# Reshaping a nanobody for a Curtobacterium DUF3168 protein

The target is a DUF3168 domain-containing protein from Curtobacterium.

Target sequence: MSTTLATSDLTKLRDEITAAITAAGITAVAYLPDRLNPPLALVQPGSPYIEPSKTSRPGAVRWAIHHEVILLVAPGDKRHQTVSLDALIEDSLGALVPFGIDQVAQPYSLQIGQNGPSYFAARIQLTTTR

Starting nanobody (both chains numbered sequentially): EVQLLESGGGLVQAGDSLRLSCAASGRIDSNYALGWFRQAPGKEREFVAAIELYYGFIYYADSVKGRFTISRDNAKNTVYLQMNSLKPEDTAIYYCAAIRRSGGGRLFDPDNVDYWGQGTQVTVSS

In silico complex, binder last:
């Protein structure tokens, strides 16, 4: 059992986030799969990834560890995409409560690959203190 | 520090194509997005296109979707903007931008850009 960042594995935290989303019935990965099958949650490091927590003092550092969860829904008409994304956000937020939800940024369209389809997407920003 | 050097601007006619390049140097890692903004005379700088480097996610402004293509040369740390079917409304100074992804920031907001290039003029005549 890890009690500090200095003794913890960042991969384990990423895996815990991914597993929490998966336990809620949502496909979640920490890498871009060869085939993209929305609905899907992609977990990545935030930017900044790691910084001293606001409660840190010299000699007593706690770490803020930032992750982003990018939610993708299947291509379709904008009404269906919006409804599907809202549902995916709601389910994901329920699963992500333990990991320090900061915000859900405004949904946007993104494309994977130069000639690939566009996906309607949301970004959930997480900060976990260790 | 990140340095951005644009090239490829010029004068073309409506319907023509043009390709912009942006060479990025310095301390760039996968936590950046690289992209393009543009500023027409008398207007605010507006988002055009970007690539987030971590997963390679690509974003386009609605006004250029289907006409412009952003791409990256992984070996050279260079980003390209292929601009097809150019219109007079595309006339602007095009700026390369590097943006660290941030908690509250959006790629589309010029106030969130961490590093700018010098800009390259694109002029599309009727």
């Amino acid at each position: 059992m890890s009690t500090t960042l200095a003794t913890s594995d960042l991969t384990k935290l990423r895996d815990e986030i991914t597993a929490a989303i998966t336990a809620a019935g949502i496909t979640a990965v920490a890498y871009l799969p060869d085939r993209l099958n929305p609905p899907l949650a992609l977990v990545q490091p935030g930017s900044p990834y790691i910084e001293p927590s606001k409660t840190s003092r010299p000699g007593a550092v706690r770490w803020a560890i930032h992750h982003e969860v990018i939610l993708l829904v299947a291509p379709g008409d904008k009404r269906h995409q919006t409804v599907s994304l809202d549902a995916l956000i709601e389910d994901s937020l329920g699963a992500l409560v333990p990991f320090g939800i900061d915000q859900v940024a405004q949904p946007y369209s993104l494309q994977i690959g130069q000639n690939g389809p566009s996906y309607f997407a949301a970004r959930i920003q997480l900060t976990t203190t260790r | 520090e990140v340095q951005l050097l644009e090239s490829g601007g010029g004068l073309v006619q409506a319907g023509d194509s043009l390709r912009l390049s942006c060479a990025a140097s310095g301390r760039i890692d996968s936590n950046y997005a690289l992209g393009w903004f543009r500023q027409a005379p008398g207007k605010e700088r507006e988002f055009v296109a970007a690539i987030e480097l971590y997963y390679g996610f690509i974003y386009y402004a609605d006004s250029v979707k289907g006409r412009f293509t952003i791409s990256r040369d992984n070996a050279k740390n260079t980003v390209y903007l292929q601009m097809n079917s150019l219109k007079p409304e595309d006339t602007a100074i095009y700026y390369c931008a590097a943006i660290r992804r941030s908690g509250g920031g959006r790629l589309f907001d010029p106030d969130n850009v961490d590093y700018w290039g010098q800009g390259t003029q694109v002029t599309v005549s009727s």

All structures and binding effects described here are computed predictions rather than measurements.

## Variant 1

Q: The binder's CDR2 residue Phe57 rests against target Leu42, Ile70, Leu110 and Ile112, while Ser102 in CDR3 hydrogen-bonds through its backbone to target Gln125. True or false: Phe57→Ile with Ser102→Asn would boost affinity.

A: False; predicted affinity falls sharply, and no reliable pose emerges. Isoleucine may cover that hydrophobic patch less well than a broad ring, but either substitution could be responsible. The starting sequence remains the working design.

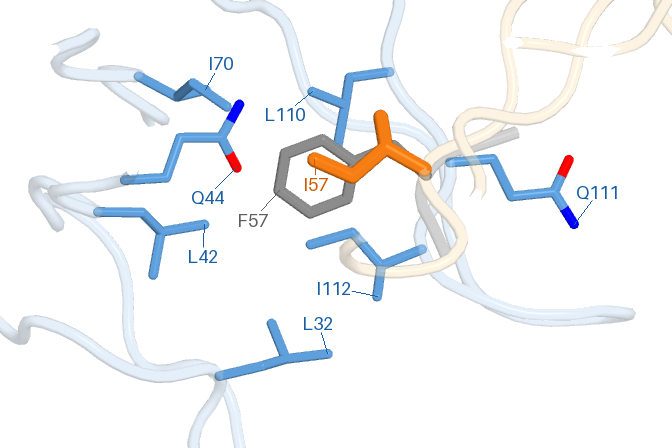
Phe57→Ile (old side chain gray, new orange) with target residues in blue, including Leu42, Ile70, Leu110 and Ile112. Dashes in these pictures mark polar contacts in a single prediction; a bond that most other predictions lack is treated as absent in the text.

## Variant 2

Q: Should I expect Ser102→Glu alone, at the residue whose backbone bonds to target Gln125, to leave binding intact or change it?

A: Leave it intact, the prediction says. Glu102 only grazes target Glu68 and Gln125, and the binder's Gly103 loses its bond to Gln125. These loop contacts seem dispensable. The substitution is not kept.

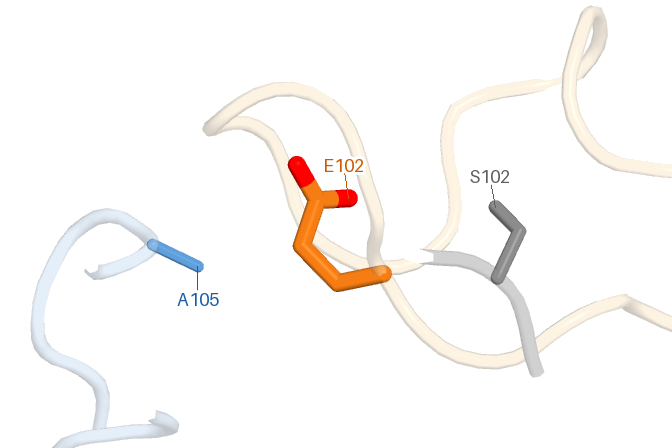
Ser102→Glu near target Ala105, with the old binder laid onto the new pose.

## Variant 3

Q: Ile58 in CDR2 lies against target Gln111 and pairs with it backbone to backbone; Gly104 in CDR3 skims target Gln103 and Gln125. In what direction, if any, would Ile58→Tyr with Gly104→Ser move binding?

A: No direction; modelled binding stays put. Tyr58 keeps the backbone pairing and also reaches target Gly113 and Gln114, while Ser104 makes little contact. Gains may offset losses: binder Gly56 bonds to Gly113, but binder Thr69 leaves Gln114. Neither substitution is kept.

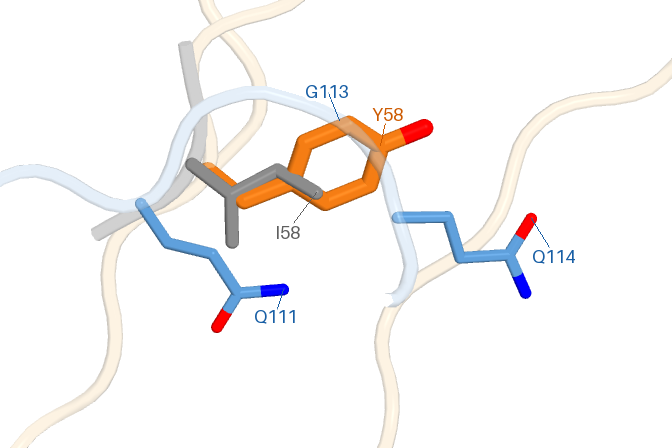
Ile58→Tyr beside target Gln111, Gly113 and Gln114.

## Variant 4

Q: Tyr55 in CDR2 hydrogen-bonds to the backbone of target Ala30, Tyr31 and Val43 and leans on Tyr31, Leu32, Leu42 and Gln44. Can you tell me whether Tyr55→Gln improves or worsens binding?

A: Improves it, by prediction. Gln55 simply hydrogen-bonds to target Gln44. The binder's framework gains bonds from Lys65 to target Ser109 and from its own Ile70 backbone to target Gln114, while CDR3 loses its bonds to Gln125. Removing the bulky ring may let the nanobody settle differently. This becomes the working design.

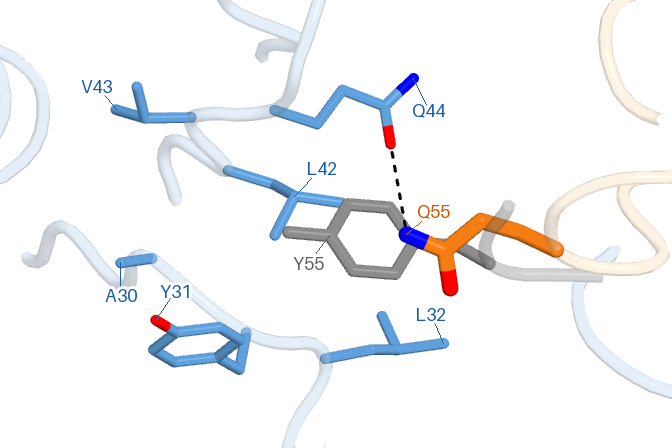
Tyr55→Gln among target Ala30, Tyr31, Leu32, Leu42, Val43 and Gln44.

## Variant 5

Q: The binder's Tyr54 in CDR2 sits against target Gln44, and Gly104 brushes target Gln103. True or false: Tyr54→Ser with Gly104→Arg would strengthen binding.

A: False; computed affinity drops steeply. Arg104 forms a salt bridge with target Asp102, but Ser54 holds no lasting contact. Losing the aromatic surface or crowding the CDR3 loop could each explain the drop. Both are discarded.

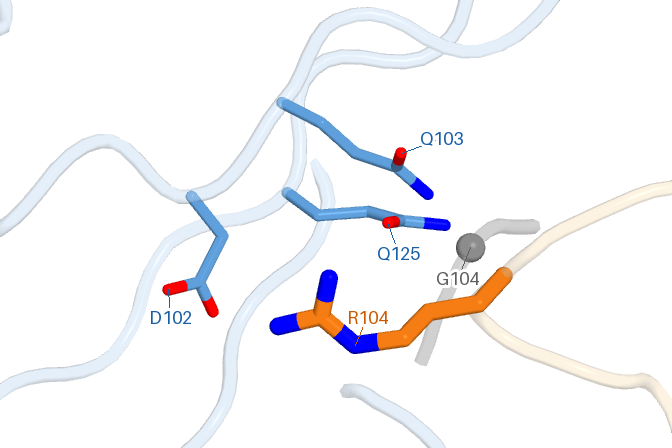
Gly104→Arg near target Asp102, Gln103 and Gln125.

## Variant 6

Q: Arg106 in CDR3 has no stable hold on the target. Should I expect Arg106→Lys to preserve binding or change it?

A: Preserve it, in the model. Lysine keeps the charge and likewise finds no partner. The bond from binder Lys65 to target Ser109 disappears at no evident cost. The working design is unchanged.

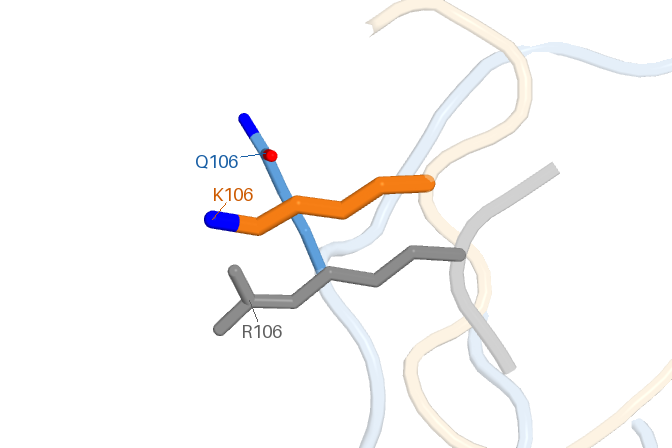
Arg106→Lys near target Gln106.

## Variant 7

Q: The binder's Phe57 now covers target Leu32, Leu42, Ile70, Leu110 and Ile112. Tyr59, also in CDR2, meets target Tyr108 and Leu110 and hydrogen-bonds to Arg123. Which way, if any, would Phe57→Val with Tyr59→Pro move binding?

A: Downward, as predicted. Val57 reaches only Leu110 and Ile112. Pro59 retains the nonpolar contacts but cannot bond to Arg123, and binder Arg101 loses its salt bridge to target Glu68. Thinner hydrophobic coverage and proline's constraint on the backbone are both plausible causes. The pair is dropped.

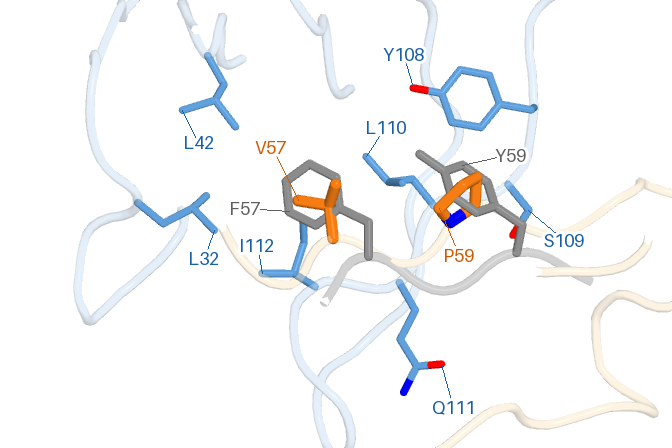
Phe57→Val and Tyr59→Pro against target Leu32, Leu42, Tyr108, Leu110 and Ile112.

## Variant 8

Q: Gly105 in CDR3 lightly touches target Ala105 and Gln125. Can you tell me whether Gly105→Leu helps or hurts binding?

A: Neither; it looks neutral in the prediction. Leu105 settles against target Gln106, so there is room for it, though a greasy side chain may gain little from this polar neighbour. Glycine stays for the next variant.

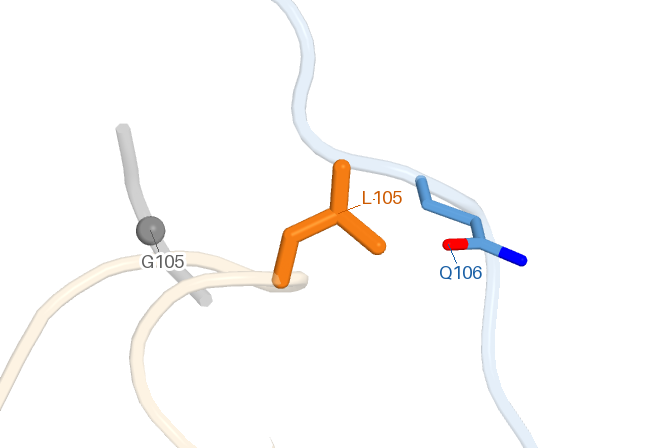
Gly105→Leu beside target Gln106, with the old binder laid onto the new pose.

## Variant 9

Q: The binder's Ile58 pairs with the target's Gln111 backbone and touches Gln111 and Gln114; Phe108 in CDR3 makes no persistent contact. True or false: Ile58→Phe with Phe108→Ile would raise affinity.

A: False; predicted affinity stays level. Like tyrosine, Phe58 preserves the pairing and extends to target Gly113, while Ile108 stays clear of the target. Extra bulk at position 58 seems tolerated but unrewarded. Neither is adopted.

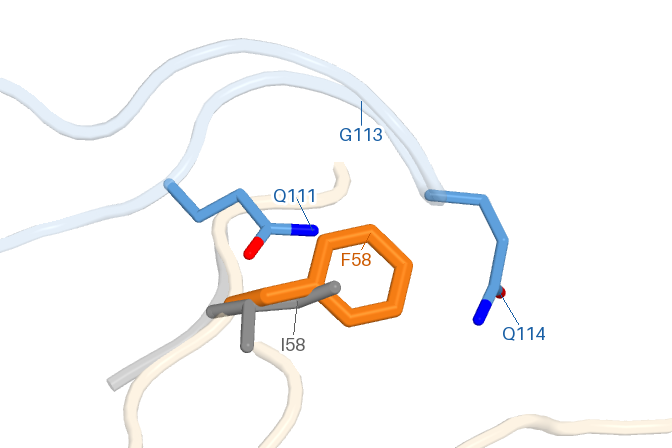
Ile58→Phe alongside target Gln111, Gly113 and Gln114.

## Variant 10

Q: Glu52 in CDR2 forms a salt bridge with target Arg123, and Ile58 lies along target Gln111 and Gln114. Should I expect Glu52→Asp with Ile58→Leu to leave binding intact or change it?

A: Change it, for the better, by computation. The shorter Asp52 gives up the salt bridge, binder Tyr59 also releases Arg123, and Leu58 keeps isoleucine's contacts. Binder Asn31 and Ser102 gain hydrogen bonds to target Ser47, and binder Arg101 no longer sits close to the like charge of Arg123. That rearrangement may explain the gain, though neither substitution can be credited alone. Both enter the working design.

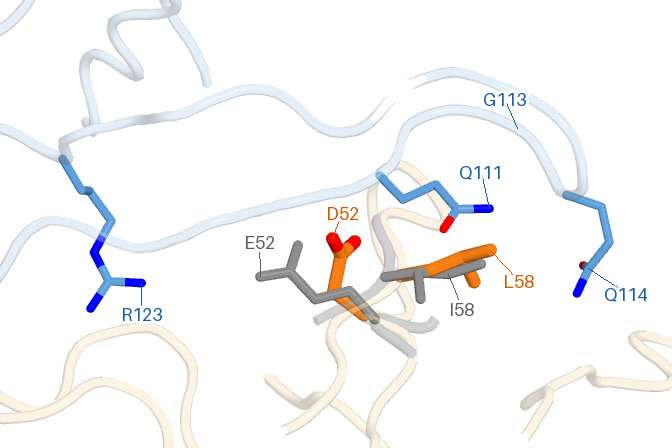
Ile58→Leu and Glu52→Asp with target Gln111, Gly113, Gln114 and Arg123.

## Variant 11

Q: The binder's Leu58 pairs with target Gln111 and touches Gln114, while Gly104 skims target Gln103. In what direction, if any, would Leu58→Gly with Gly104→Ala move binding?

A: Far downward in the prediction, with no dependable pose. Glycine removes side-chain contact and may loosen the paired backbone. Serine's earlier tolerance at 104 makes alanine the less likely culprit, without clearing it. Both are set aside.

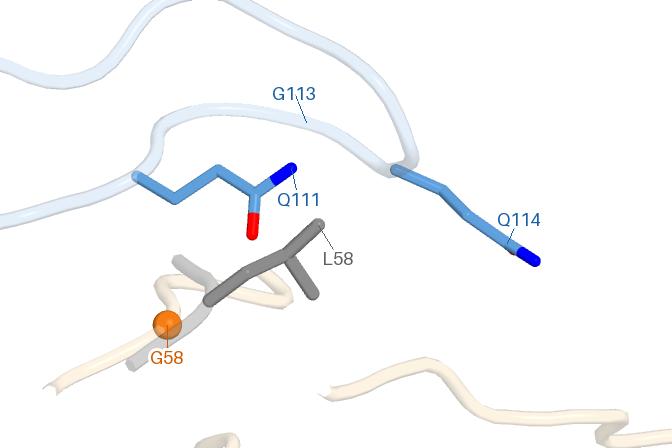
Leu58→Gly next to target Gln111, Gly113 and Gln114.

## Variant 12

Q: Arg101 in CDR3 forms a salt bridge with target Glu68, bonds to Pro45 and Arg123, and rests on Ser47. Leu58 lies along target Gln111. Can you tell me whether Leu58→Val with Arg101→Asn improves or worsens binding?

A: Worsens it greatly, in the model, which cannot place the binder with confidence. Asparagine lacks arginine's charge and reach, a likely cost beside Glu68, although the smaller valine may contribute. Neither is kept.

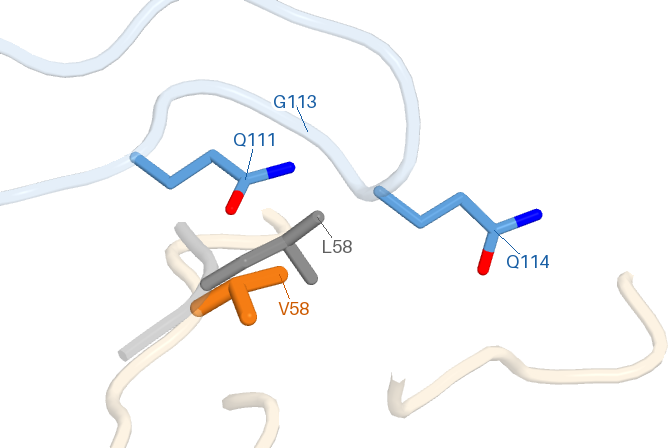
Leu58→Val near target Gln111, Gly113 and Gln114.

## Variant 13

Q: The binder's Ser102 now touches target Ser47 and hydrogen-bonds to its backbone. True or false: Ser102→Gly would boost affinity.

A: False; computed affinity holds level. Gly102 makes a backbone bond to target Gln125 instead. As with glutamate earlier, the serine side chain appears replaceable. The working design stands.

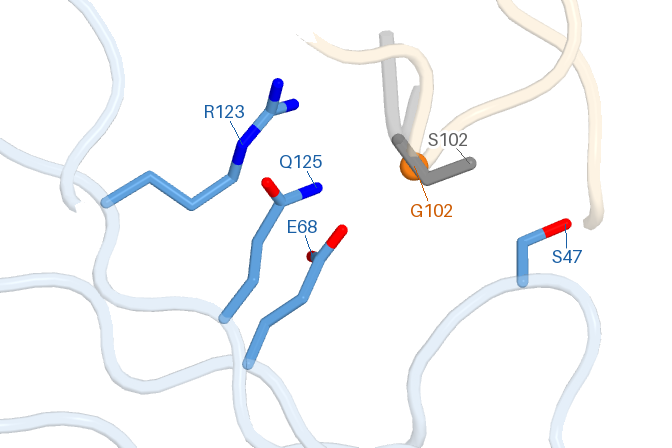
Ser102→Gly among target Ser47, Glu68, Arg123 and Gln125.

## Variant 14

Q: The binder's Phe57 covers target Leu32, Leu42, Leu110 and Ile112, next to Leu58 on target Gln111 and Gln114. Should I expect Phe57→His with Leu58→Ser to leave binding intact or change it?

A: Change it, much for the worse; the prediction yields no trustworthy pose. Both replacements are smaller and more polar, which probably suits the hydrophobic patch and its adjoining strand poorly. Their effects cannot be separated, and both are dropped.

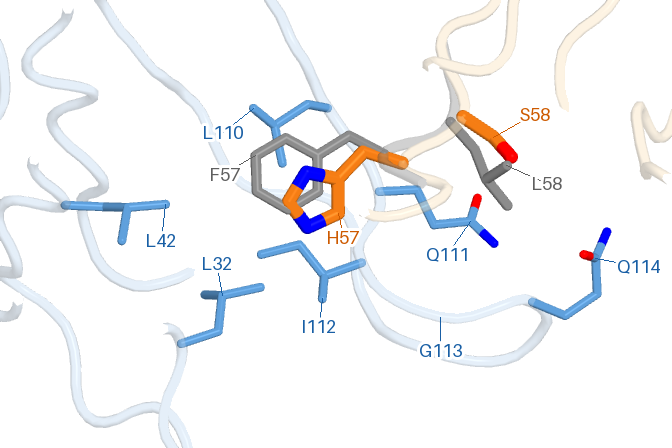
Phe57→His and Leu58→Ser laid onto the earlier design's pose, near target Leu32, Leu42, Leu110, Gln111 and Ile112.

## Variant 15

Q: The binder's Arg101 engages target Pro45, Ser47, Glu68 and Arg123, whereas Arg106 just grazes target Gln106. Which way, if any, would Arg101→Leu with Arg106→Asn move binding?

A: Steeply downward, as modelled. Leu101 makes only glancing contact with Ser47 and Glu68, while Asn106 gains a hydrogen bond to Gln106. Losing arginine's salt bridge and hydrogen bonds is the likelier cause, though it is not isolated. The pair is not carried forward.

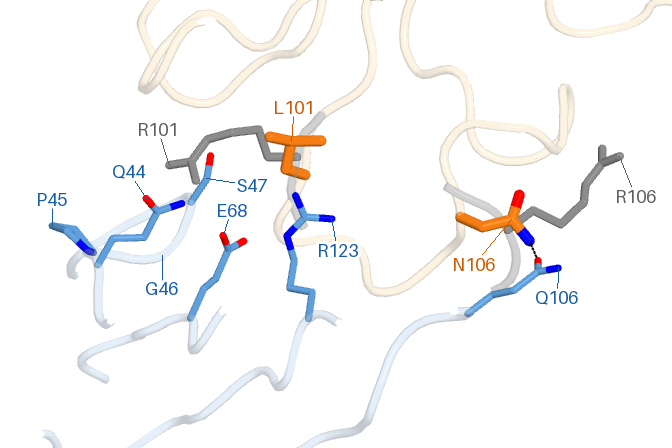
Arg101→Leu and Arg106→Asn with target Pro45, Ser47, Glu68, Gln106 and Arg123.

## Variant 16

Q: Asn31 in CDR1 touches and hydrogen-bonds to target Ser47; Gly105 brushes target Gln103, Ala105 and Gln106. Can you tell me whether Asn31→Asp with Gly105→Leu improves or worsens binding?

A: Improves it, the prediction says. Asp31 bonds to Ser47 through its backbone, and Leu105 pairs backbone to backbone with Gln106. Binder Gly104 gains a bond to Gln103, and Tyr59 regains target Arg123. CDR3 may be better seated, but Gly105→Leu alone looked neutral in an earlier design, so the gain could depend on Asp31 or the changed background. Both join the working design.

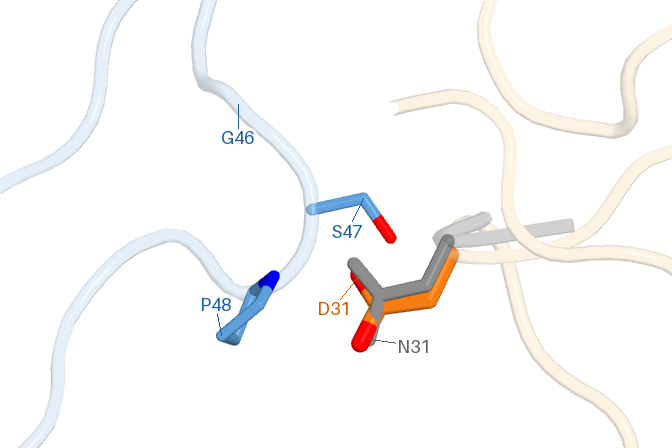
Asn31→Asp beside target Gly46, Ser47 and Pro48.

## Variant 17

Q: In CDR3, Arg106 skims target Gln106 and Leu107 leans on target Tyr108. True or false: Arg106→Lys with Leu107→Pro would increase affinity.

A: False; expected affinity stays about level. Lys106 remains peripheral, and Pro107 meets both Gln106 and Tyr108. Proline's ring seems to supply comparable nonpolar contact. Neither is adopted.

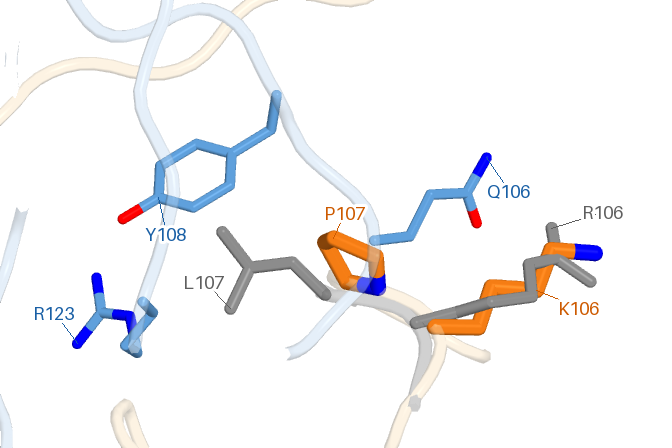
Leu107→Pro and Arg106→Lys near target Gln106, Tyr108 and Arg123.

## Variant 18

Q: Ala33 in CDR1 has no regular target contact, and Leu107 rests on target Tyr108. Should I expect Ala33→Thr with Leu107→Pro to leave binding intact or change it?

A: Leave it intact, by prediction. Thr33 finds no partner and Pro107 keeps the Tyr108 contact, again suggesting that either nonpolar residue serves. Binder Gly104 loses its bond to target Gln103 without apparent penalty. Neither substitution is kept.

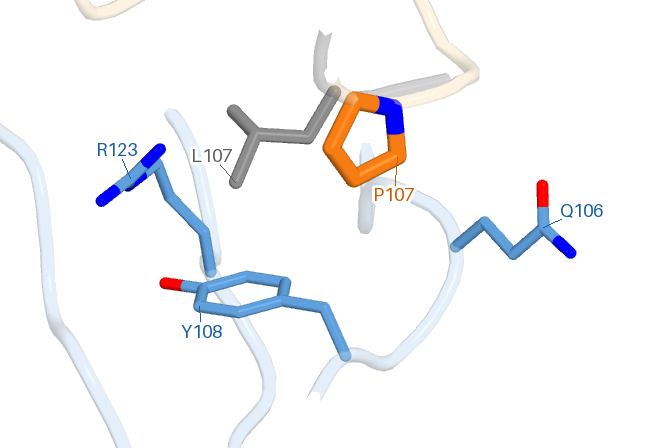
Leu107→Pro with target Gln106, Tyr108 and Arg123.

## The resulting design

The best design is variant 16, carrying Asn31→Asp, Glu52→Asp, Tyr55→Gln, Ile58→Leu and Gly105→Leu. It is predicted to bind far better than the starting nanobody, with a confidently modelled interface.

Final sequence: EVQLLESGGGLVQAGDSLRLSCAASGRIDSDYALGWFRQAPGKEREFVAAIDLYQGFLYYADSVKGRFTISRDNAKNTVYLQMNSLKPEDTAIYYCAAIRRSGGLRLFDPDNVDYWGQGTQVTVSS

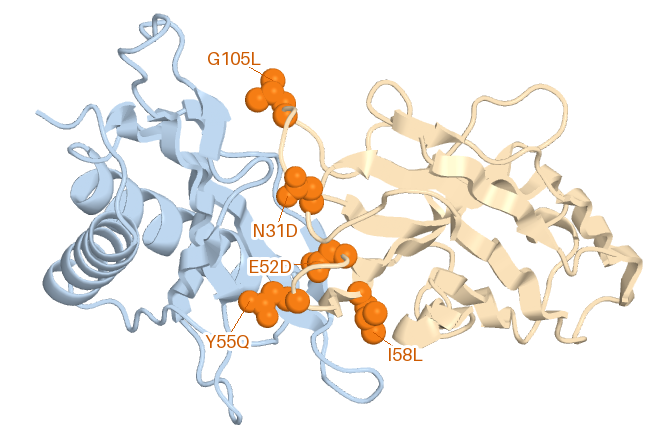
The whole final complex, with the target pale blue, the binder pale orange and side chains that differ from the start as orange spheres.

## What this target wants

The predictions favor a binder anchored by CDR2 and Arg101. Phe57 spreads a hydrophobic ring over target Leu32, Leu42, Leu110 and Ile112. Position 58 pairs with the Gln111 backbone and suits a substantial side chain such as leucine, with isoleucine and aromatics also tolerated. Tyr54 lies against target Gln44 and Pro45, while Tyr59 meets Tyr108, Leu110 and Arg123. Arg101 supplies a long, positive side chain for target Glu68.

At binder position 55, glutamine is favored over tyrosine despite touching less. Asp31, Asp52 and Leu105 belong to favorable pairs, and the salt bridge from position 52 appears unnecessary. Positions 102, 106 and 107 accept some variation.

The predictions argue against shrinking Tyr54 or Phe57, putting glycine, serine or valine at 58, placing proline at 59, or removing the charge at 101. Each of these warnings comes from paired substitutions, so the individual blame remains an inference.